The target was a YgjP-like metallopeptidase domain-containing protein from Rhizobiales bacterium UBA3134.

Target sequence: MLRVDLGGQDCVVTLRRSLRSRRLTLRLSNATGAVTVTAPPQLRLSAITAFIDRHRPWIVERLTRQPQRLRFTDGAVVPLRGIPHRLRESGDYRGRVQVEEGEYPCLVIPGDTPHVERRLVDFLKAEARRDLERAVATYTALTGTSAARLVLRDGSSRWGSCAANGALSFSWRLILAPPLVLDYVAAHEVAHLKHMNHGPNFWRLLNEICPGTAAAKAWMSANGASLHAYGPPPGPRRAVPPA

Starting minibinder sequence: FDPEFARQFFEALKKFGPQIMDPQYLQQLHDLLEDLRDIRKARRAGDEKKAKEQLEKYEKDLKEFEEYFRKNFPEQKELLEQILERLNKMLNQN

The predicted pose of the binder on its target:
């Protein structure tokens, strides 16, 4: 890990040395804003820091474009399945989150300020599970596979995963995105039940069962960081077996 | 506004640029739509003082939205033009 001063702020840059790298590369994660430099194994640290310094204006520009966090409070606007909804506290501790349709869709949440965010997150997780269970059932039927179980997570580095035992994990934040995005991620993880690696057979299967793959990938590239800016920050990652 | 107005507004914008899910963008744009509804209500009620107050709020909110959009989404000029055009059309309808 390297600490680099970027326009008066300390920034932690992850240094990765790879036997496969023949030159320095720099990546910024749209999901987290994390900066990673990949370098050949023998390259001197001074060359790596010079490379980072050369790209400093680009890094600073990208980091200043990261979306600011929106907490779930009364009056906030939050997408549900890609549709903006105004949050409204009911002030009554009884009942469930209600979706009100109309010219301005609303989410009416029982309770007041300290409880509203937790209750909305619980509601969003329930909606995400329902949609993901439906999508996984569809894609496992199409592929002749079965999932061991479905787990919701809030990881910052991936939207879904498939463990070797067939457990599928998904970010609940997928419910904020248009349904085609959640559907794509479900199809992607179900395809791993047949093809563990991202080889030609995996992509052939995925594109066959999920024609919206390209559109969903483009959407996630443009909007993924924004989904992590809604509500509480992502929690600590759970250990998940590798796919 | 009809029951589908907000949905139709955001749907119409999709052809002019990628969907933007940035929290401040969605908040500010939704606020502008509500500002316009409030102006229309005041005008229909004949409350000139209220309509003027709401118009001043709308104009302030629009300036803040334009500044935020141009800073954070400078590559999306056509989308901004379409947003501003539609908002202005709505402002001038009675």
């Amino acid at each position: 890990m390297l600490r680099v001063d970027l326009g008066g702020q300390d920034c932690v840059v992850t240094l990765r040395r790879s036997l496969r790298s023949r030159r320095l590369t720099l990546r910024l994660s749209n999901a987290t804003g994390a900066v990673t430099v990949t370098a050949p194994p023998q390259l001197r640290l001074s060359a790596i820091t010079a490379f980072i310094d050369r790209h400093r204006p680009w890094i600073v520009e990208r980091l200043t474009r990261q979306p600011q966090r929106l907490r779930f409070t009364d009056g906030a606007v939050v997408p549900l399945r890609g549709i903006p909804h105004r949050l409204r506290e009911s002030g009554d501790y009884r009942g469930r989150v209600q979706v009100e349709e109309g010219e301005y869709p609303c989410l009416v949440i029982p309770g007041d300020t300290p409880h509203v965010e937790r209750r909305l997150v619980d509601f969003l997780k329930a909606e995400a599970r329902r949609d993901l269970e439906r999508a996984v059932a569809t894609y496992t039927a199409l592929t002749g596979t079965s999932a061991a179980r479905l787990v919701l997570r809030d990881g910052s580095s991936r939207w879904g995963s498939c463990a070797a035992n067939g457990a599928l994990s998904f970010s609940w934040r997928l419910i904020l995105a248009p349904p085609l995005v959640l559907d794509y991620v479900a199809a992607h993880e179900v395809a791993h039940l047949k093809h563990m690696n991202h080889g030609p057979n995996f992509w052939r299967l995925l594109n066959e069962i999920c024609p919206g793959t390209a559109a969903a990938k483009a959407w996630m590239s443009a909007n993924g960081a924004s989904l992590h800016a809604y509500g509480p920050p992502p929690g600590p990652r759970r250990a998940v077996p590798p796919a | 506004f009809d029951p589908e107005f907000a949905r139709q507004f955001f749907e119409a914008l999709k052809k002019f640029g990628p969907q933007i899910m940035d929290p401040q963008y969605l908040q500010q744009l939704h606020d502008l739509l509500e500002d316009l509804r409030d102006i229309r209500k005041a005008r229909r009620a004949g409350d000139e003082k209220k309509a003027k107050e709401q118009l001043e709020k709308y104009e302030k909110d629009l300036k803040e939205f334009e500044e935020y959009f141009r800073k954070n989404f400078p590559e999306q000029k056509e989308l901004l033009e379409q947003i501003l055009e539609r908002l202005n059309k709505m402002l001038n309808q009675n």

All structures and outcomes described here were predicted by computation, and none was measured experimentally.

## Trial 1: Q24N/Q27F

Q24N/Q27F greatly reduced predicted binding relative to the starting design, which served as the template. In binder helix 2, Gln24 had only grazed target Gln68, whereas Gln27 had hydrogen-bonded to the backbone of target Gly75 and Val77. The variant could not be placed reliably on the target. Phenylalanine cannot form those side-chain hydrogen bonds, a plausible cost, although the edits were not separated.

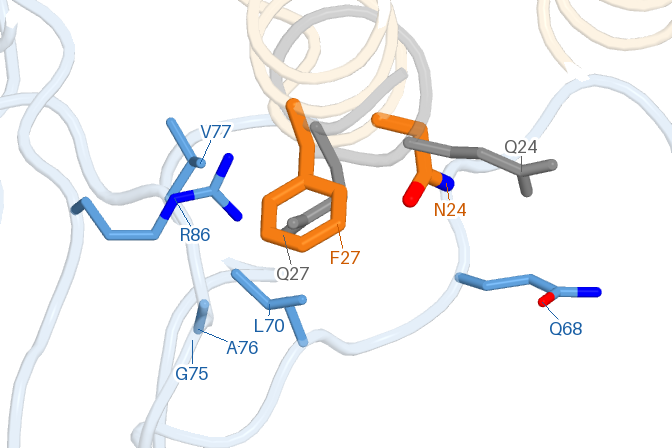
Q24N/Q27F overlaid on the template pose near target Gln68, Gly75 and Val77, with old side chains gray, new ones orange and target residues blue. Only one of the repeated predictions is pictured each time, with dashes for its possible hydrogen bonds; some don't hold up in repeat predictions, and the text doesn't count them.

## Trial 2: P23K

With P23K, predicted binding fell sharply. Binder Pro23, early in helix 2, had rested against target Leu70, Ala229 and Tyr230, and no dependable binding mode emerged without it. A long, charged lysine probably suited this largely nonpolar patch less well than the compact proline ring.

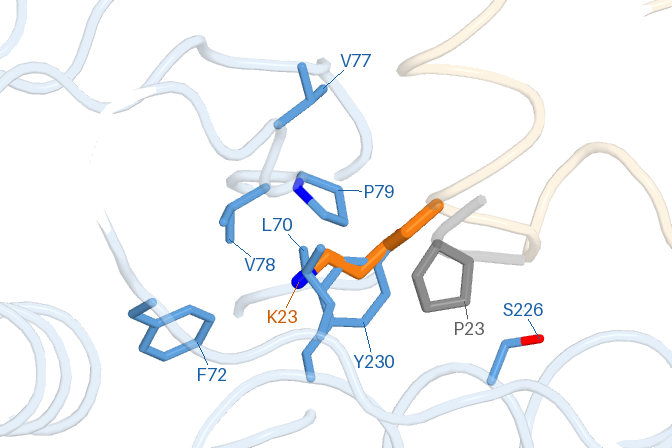
P23K overlaid on the template pose near target Leu70 and Tyr230.

## Trial 3: I20V/P23L

I20V/P23L substantially reduced predicted binding, leaving the binder's position uncertain. Binder Ile20, in the loop between helices 1 and 2, had made only marginal contact with target Asn223, so the loss of binder Pro23 was the likelier cause. Since leucine is also nonpolar, proline's shape or its restraint of the backbone may have mattered.

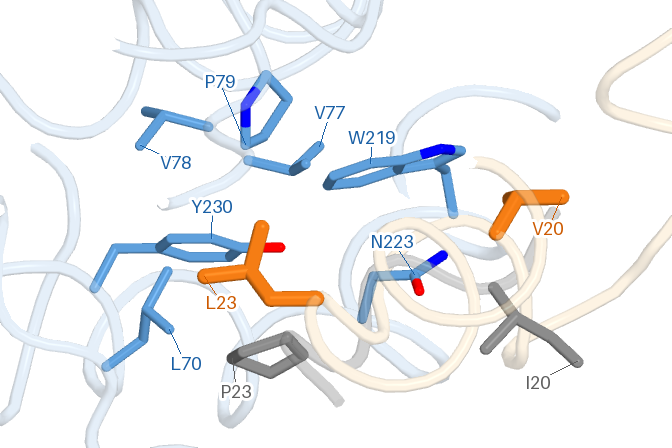
I20V/P23L overlaid on the template pose near target Leu70, Asn223 and Tyr230.

## Trial 4: M21R

Predicted binding was much reduced by M21R. The binder's loop residue Met21 had lain against target Pro79, Trp219 and Asn223, with backbone hydrogen bonds to Asn223 and Tyr230. The variant had no well-defined placement, perhaps because arginine brought a charge to a site suited to an uncharged, flexible chain.

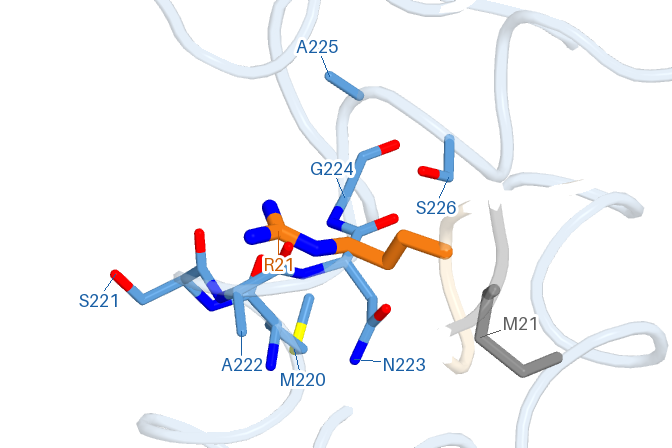
M21R overlaid on the template pose near target Ala222, Asn223 and Ser226.

## Trial 5: H30E/R37H

H30E/R37H led to a large reduction in predicted binding. In binder helix 2, His30 had contacted target Val77 and Tyr104 and hydrogen-bonded to Arg86, while binder Arg37 had leaned on the same tyrosine. No trustworthy complex was obtained, and either edit could have weakened the contact with that ring.

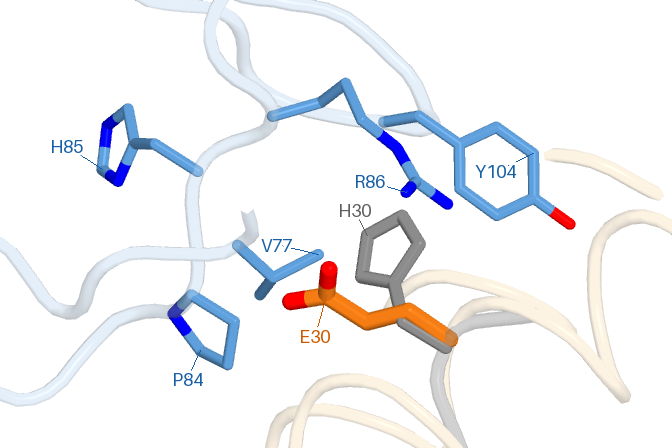
H30E overlaid on the template pose near target Val77, Arg86 and Tyr104.

## Trial 6: A6E/L26Y

For A6E/L26Y, predicted binding dropped steeply and the binding mode was unresolved. Binder Ala6, in helix 1, had brushed target Glu103, and binder Leu26, in helix 2, had sat against target Pro79. Repulsion between glutamates or crowding by the larger tyrosine could each have contributed.

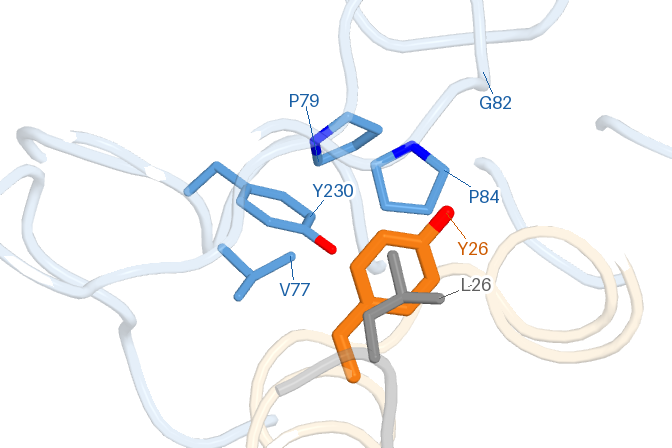
L26Y beside target Val77, Pro79 and Pro84.

## Trial 7: D2R/Q27F

D2R/Q27F reduced predicted binding. Binder residue 2, near the N-terminus, remained at the fringe of target Glu103. Binder Phe27 still touched target Val77 but lacked the glutamine's hydrogen bonds to the target backbone. Elsewhere, a backbone hydrogen bond from binder Pro3 to target Glu103 disappeared, while binder Arg37 gained a salt bridge to that glutamate and binder Gln19 a backbone hydrogen bond to target Trp219. Both variants containing Q27F had thus fared worse, suggesting that the amide was useful, though neither isolated it.

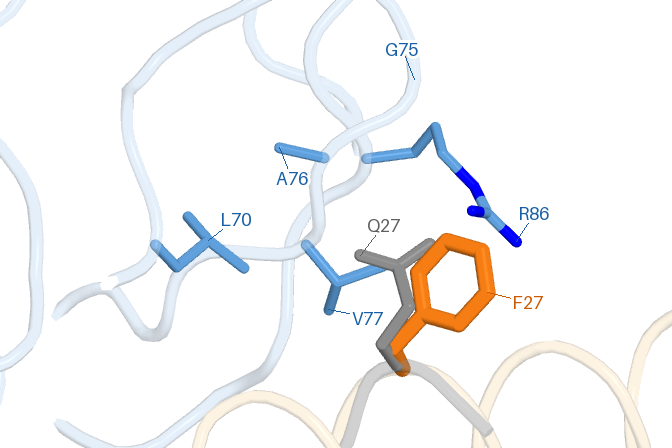
Q27F beside target Gly75, Ala76 and Val77.

## Trial 8: M21F

M21F alone reduced predicted binding severely, and no credible arrangement of the complex was found. Phenylalanine retained the nonpolar character of binder Met21, so hydrophobicity appeared insufficient. The space between target Pro79, Trp219 and Asn223 probably required a slender chain that could bend.

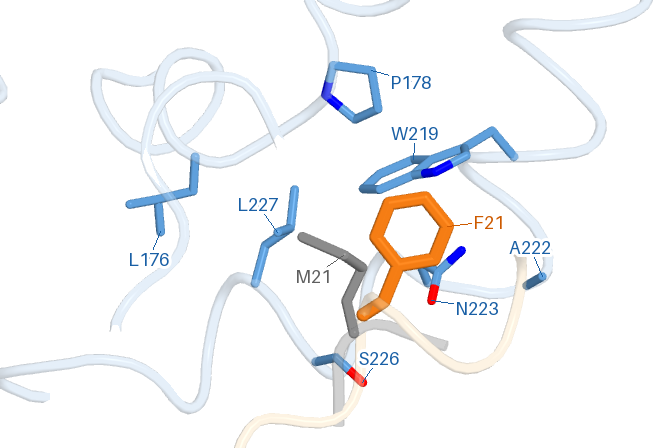
M21F overlaid on the template pose near target Trp219, Asn223 and Leu227.

## Trial 9: H30E

On its own, H30E produced a large fall in predicted binding, again without a reliable placement. This edit was therefore sufficient to account for the outcome of trial 5. Although glutamate might have paired with target Arg86, it apparently could not replace the binder's histidine ring against target Val77 and Tyr104.

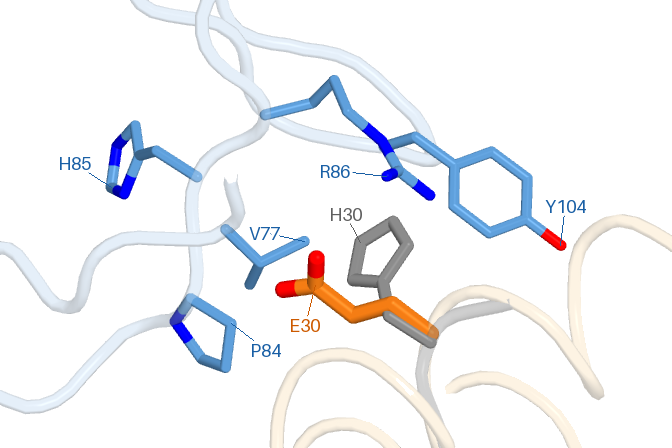
H30E overlaid on the template pose near target Val77, Pro84, Arg86 and Tyr104.

## Trial 10: M21N/D22L

Predicted binding was strongly reduced with M21N/D22L, and the binder's location became uncertain. Binder Asp22 had only skimmed target Pro67, Ser226 and Tyr230. The likelier cost lay at binder position 21, where a short, polar asparagine would poorly reproduce methionine's contacts, but an effect of D22L on the loop could not be excluded.

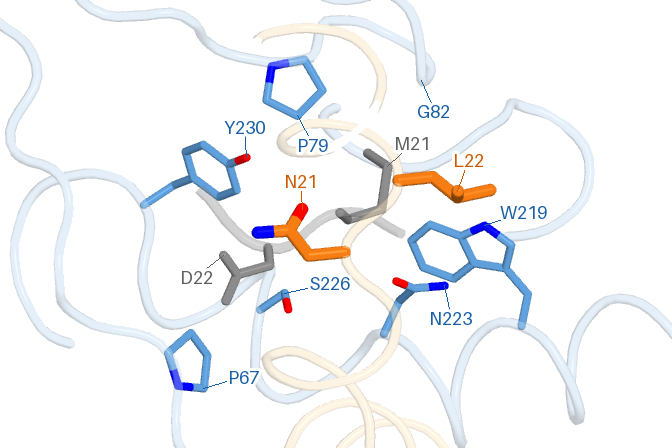
M21N/D22L overlaid on the template pose near target Pro79, Trp219, Asn223 and Tyr230.

## Trial 11: F5L

F5L greatly improved predicted binding, and this variant became the template. Binder Phe5, in helix 1, had only grazed target Tyr104, and Leu5 made no consistent contact with the target, so the gain seemed indirect. Binder Phe9 now met target Tyr104, binder Phe10 met target Pro105, and binder Leu13 met target Pro84. Meanwhile, binder Pro3 lost its backbone hydrogen bond to target Glu103, and binder Arg7 lost both its contact with target Ile83 and its salt bridge to Glu101. The smaller side chain may have let helix 1 settle differently, exchanging polar links for nonpolar packing.

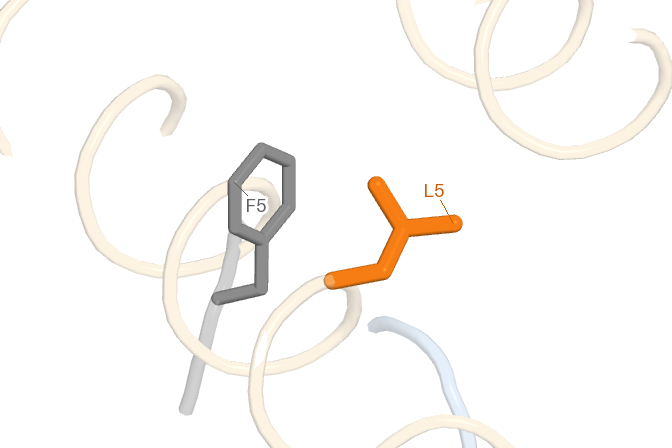
F5L with the old binder overlaid on the new pose, no target residue being close enough to draw.

## Trial 12: L26F

Against the new template, L26F sharply reduced predicted binding. Binder Phe26 kept the leucine's contact with target Pro79 and also reached Pro84, so the contacts did not explain the decline. Together with the tyrosine variant in trial 6, the result suggested that an aromatic ring fitted poorly here.

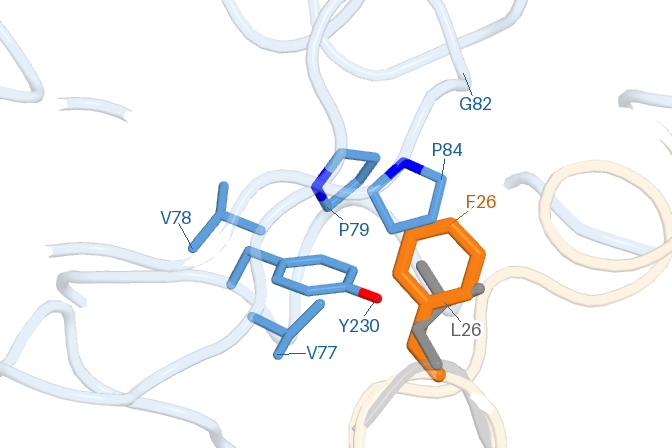
L26F beside target Pro79, Gly82 and Pro84.

## Trial 13: L13F

Predicted binding was reduced by L13F. At this position in binder helix 1, both side chains lay against target Pro84 and Pro105, and the variant added a contact between binder Pro18 and target Pro178. These contacts offered no clear reason for the loss, although leucine may have matched the surface of the prolines more closely.

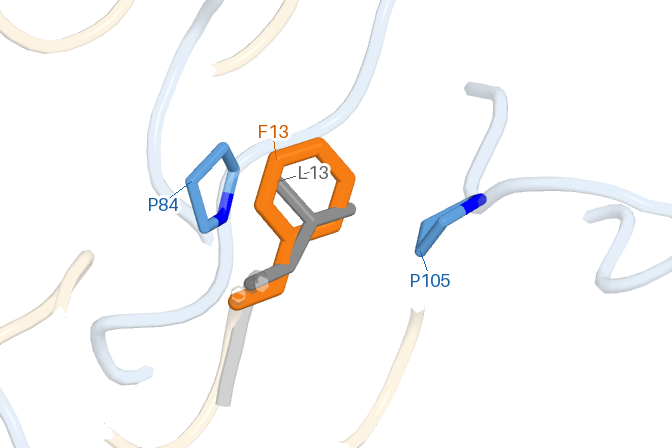
L13F beside target Pro84 and Pro105.

## Trial 14: P23W/D31Q

P23W/D31Q brought a large reduction in predicted binding, with no convincing complex. Bulky tryptophan replaced binder Pro23 at the target's Leu70, Ala229 and Tyr230 patch, while neutral glutamine could not preserve the salt bridge from binder Asp31 to target Arg86. Either could have been responsible, though every replacement of Pro23 had fared badly.

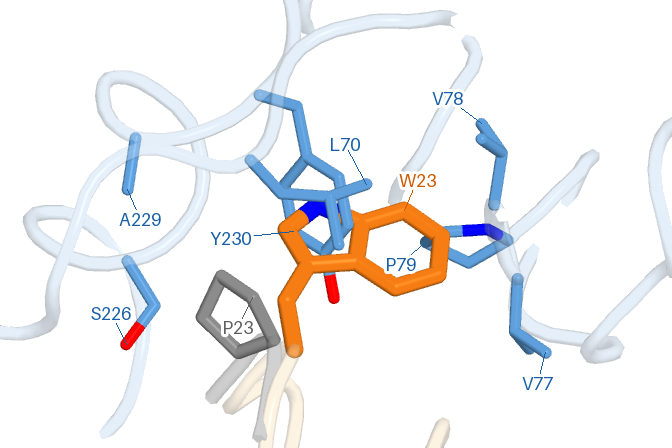
P23W overlaid on the template pose near target Leu70, Ala229 and Tyr230.

## Trial 15: R37Q/K41S

With R37Q/K41S, predicted binding was far below that of the template. Binder Arg37 and Lys41, a turn apart on helix 2, had each formed a salt bridge with target Glu103. Gln37 merely touched that glutamate, and Ser41 made no lasting contact. Positive charge therefore appeared valuable here, though the share of each residue was unknown.

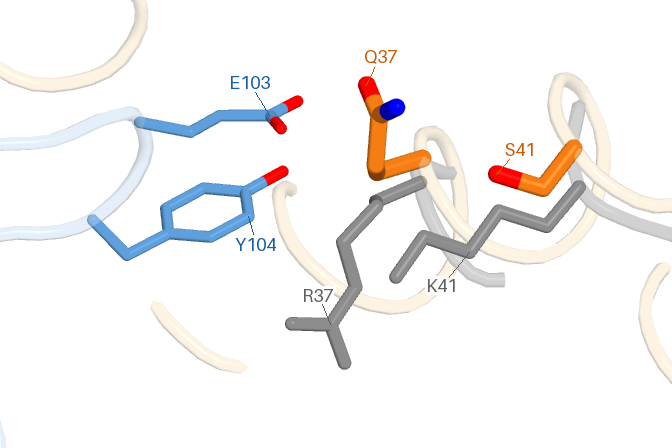
R37Q/K41S beside target Glu103 and Tyr104.

## Trial 16: A6H/F10I

A6H/F10I left predicted binding essentially unchanged, and the template was retained. Binder His6 kept the alanine's contact with target Glu103 and added a hydrogen bond to its backbone, while binder Phe1 lost contact with that residue. Binder Ile10 touched target Pro105 as phenylalanine had. Position 10 seemed not to require a ring, although the edits might have offset each other.

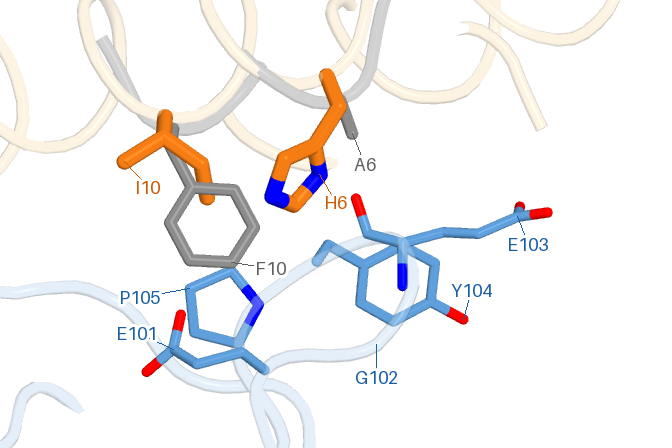
A6H/F10I beside target Glu103 and Pro105.

## Trial 17: L13A/E34G

L13A/E34G reduced predicted binding by a wide margin. Binder Ala13 no longer reached target Pro84 and Pro105. Binder Gly34 lost the glutamate's salt bridge to target Arg86 and scarcely met Tyr104, and binder Lys14 parted from target Ile83. Both edits removed interacting side chains, and glycine may also have destabilized helix 2, so no single cause could be assigned.

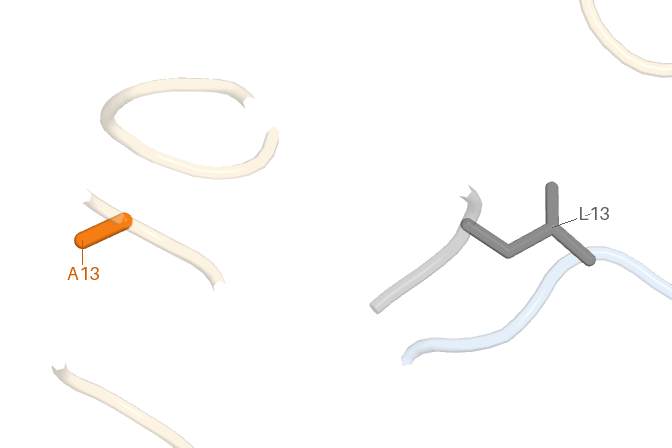
L13A with the old binder overlaid on the new pose, no target residue being close enough to draw.

## Trial 18: F10V/H30F

F10V/H30F improved predicted binding and was adopted into the template. Binder Val10 maintained contact with target Pro105 and also touched Glu101. Binder Phe30 preserved the histidine's contacts with target Val77, Pro84 and Tyr104 and extended them to His85 and Arg86. Given the result with glutamate, an uncharged ring plausibly suited this broad surface, but the improvement could not be credited to either edit alone.

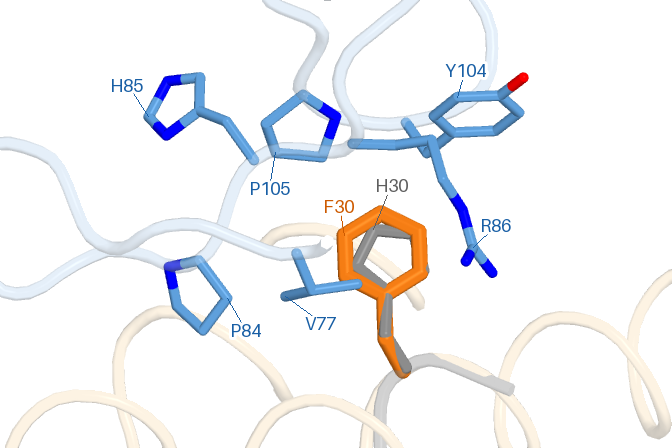
H30F among target Val77, Pro84, His85, Arg86 and Tyr104.

## The resulting design

The best design overall carried F5L/F10V/H30F. Its predicted binding was greatly improved over the starting design, and its interface was modelled with confidence.

Final minibinder sequence: FDPELARQFVEALKKFGPQIMDPQYLQQLFDLLEDLRDIRKARRAGDEKKAKEQLEKYEKDLKEFEEYFRKNFPEQKELLEQILERLNKMLNQN

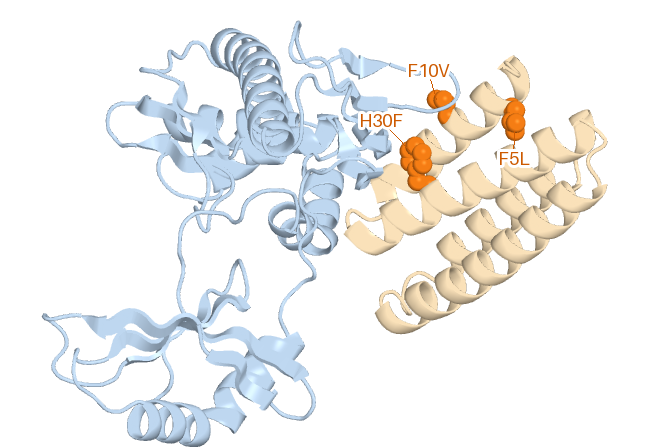
The final complex, with the target pale blue, the binder pale orange and side chains differing from the start shown as orange spheres.

## What the predictions favored

The predictions favored nonpolar side chains of well-matched shape. On the binder, these were flexible Met21 against target Pro79, Trp219 and Asn223, compact Pro23 against target Leu70, Ala229 and Tyr230, and leucines at positions 13 and 26 against target Pro84 and neighboring prolines. Binder position 30 appeared to need a ring facing target Val77 and Tyr104. Smaller branched residues were accepted at binder position 10, and leucine at position 5 seemed to help helix 1 engage indirectly.

The polar preferences rested on paired edits and were less certain. They pointed to binder Gln27 for hydrogen bonding to the backbone of target Val77, acidic binder residues 31 and 34 opposite target Arg86, and basic binder residues 37 and 41 opposite target Glu103. The predictions argued against removing these polar partners, introducing charge at binder positions 21, 23 or 30, or placing aromatic rings at positions 13, 21 or 26, even where a ring added contacts.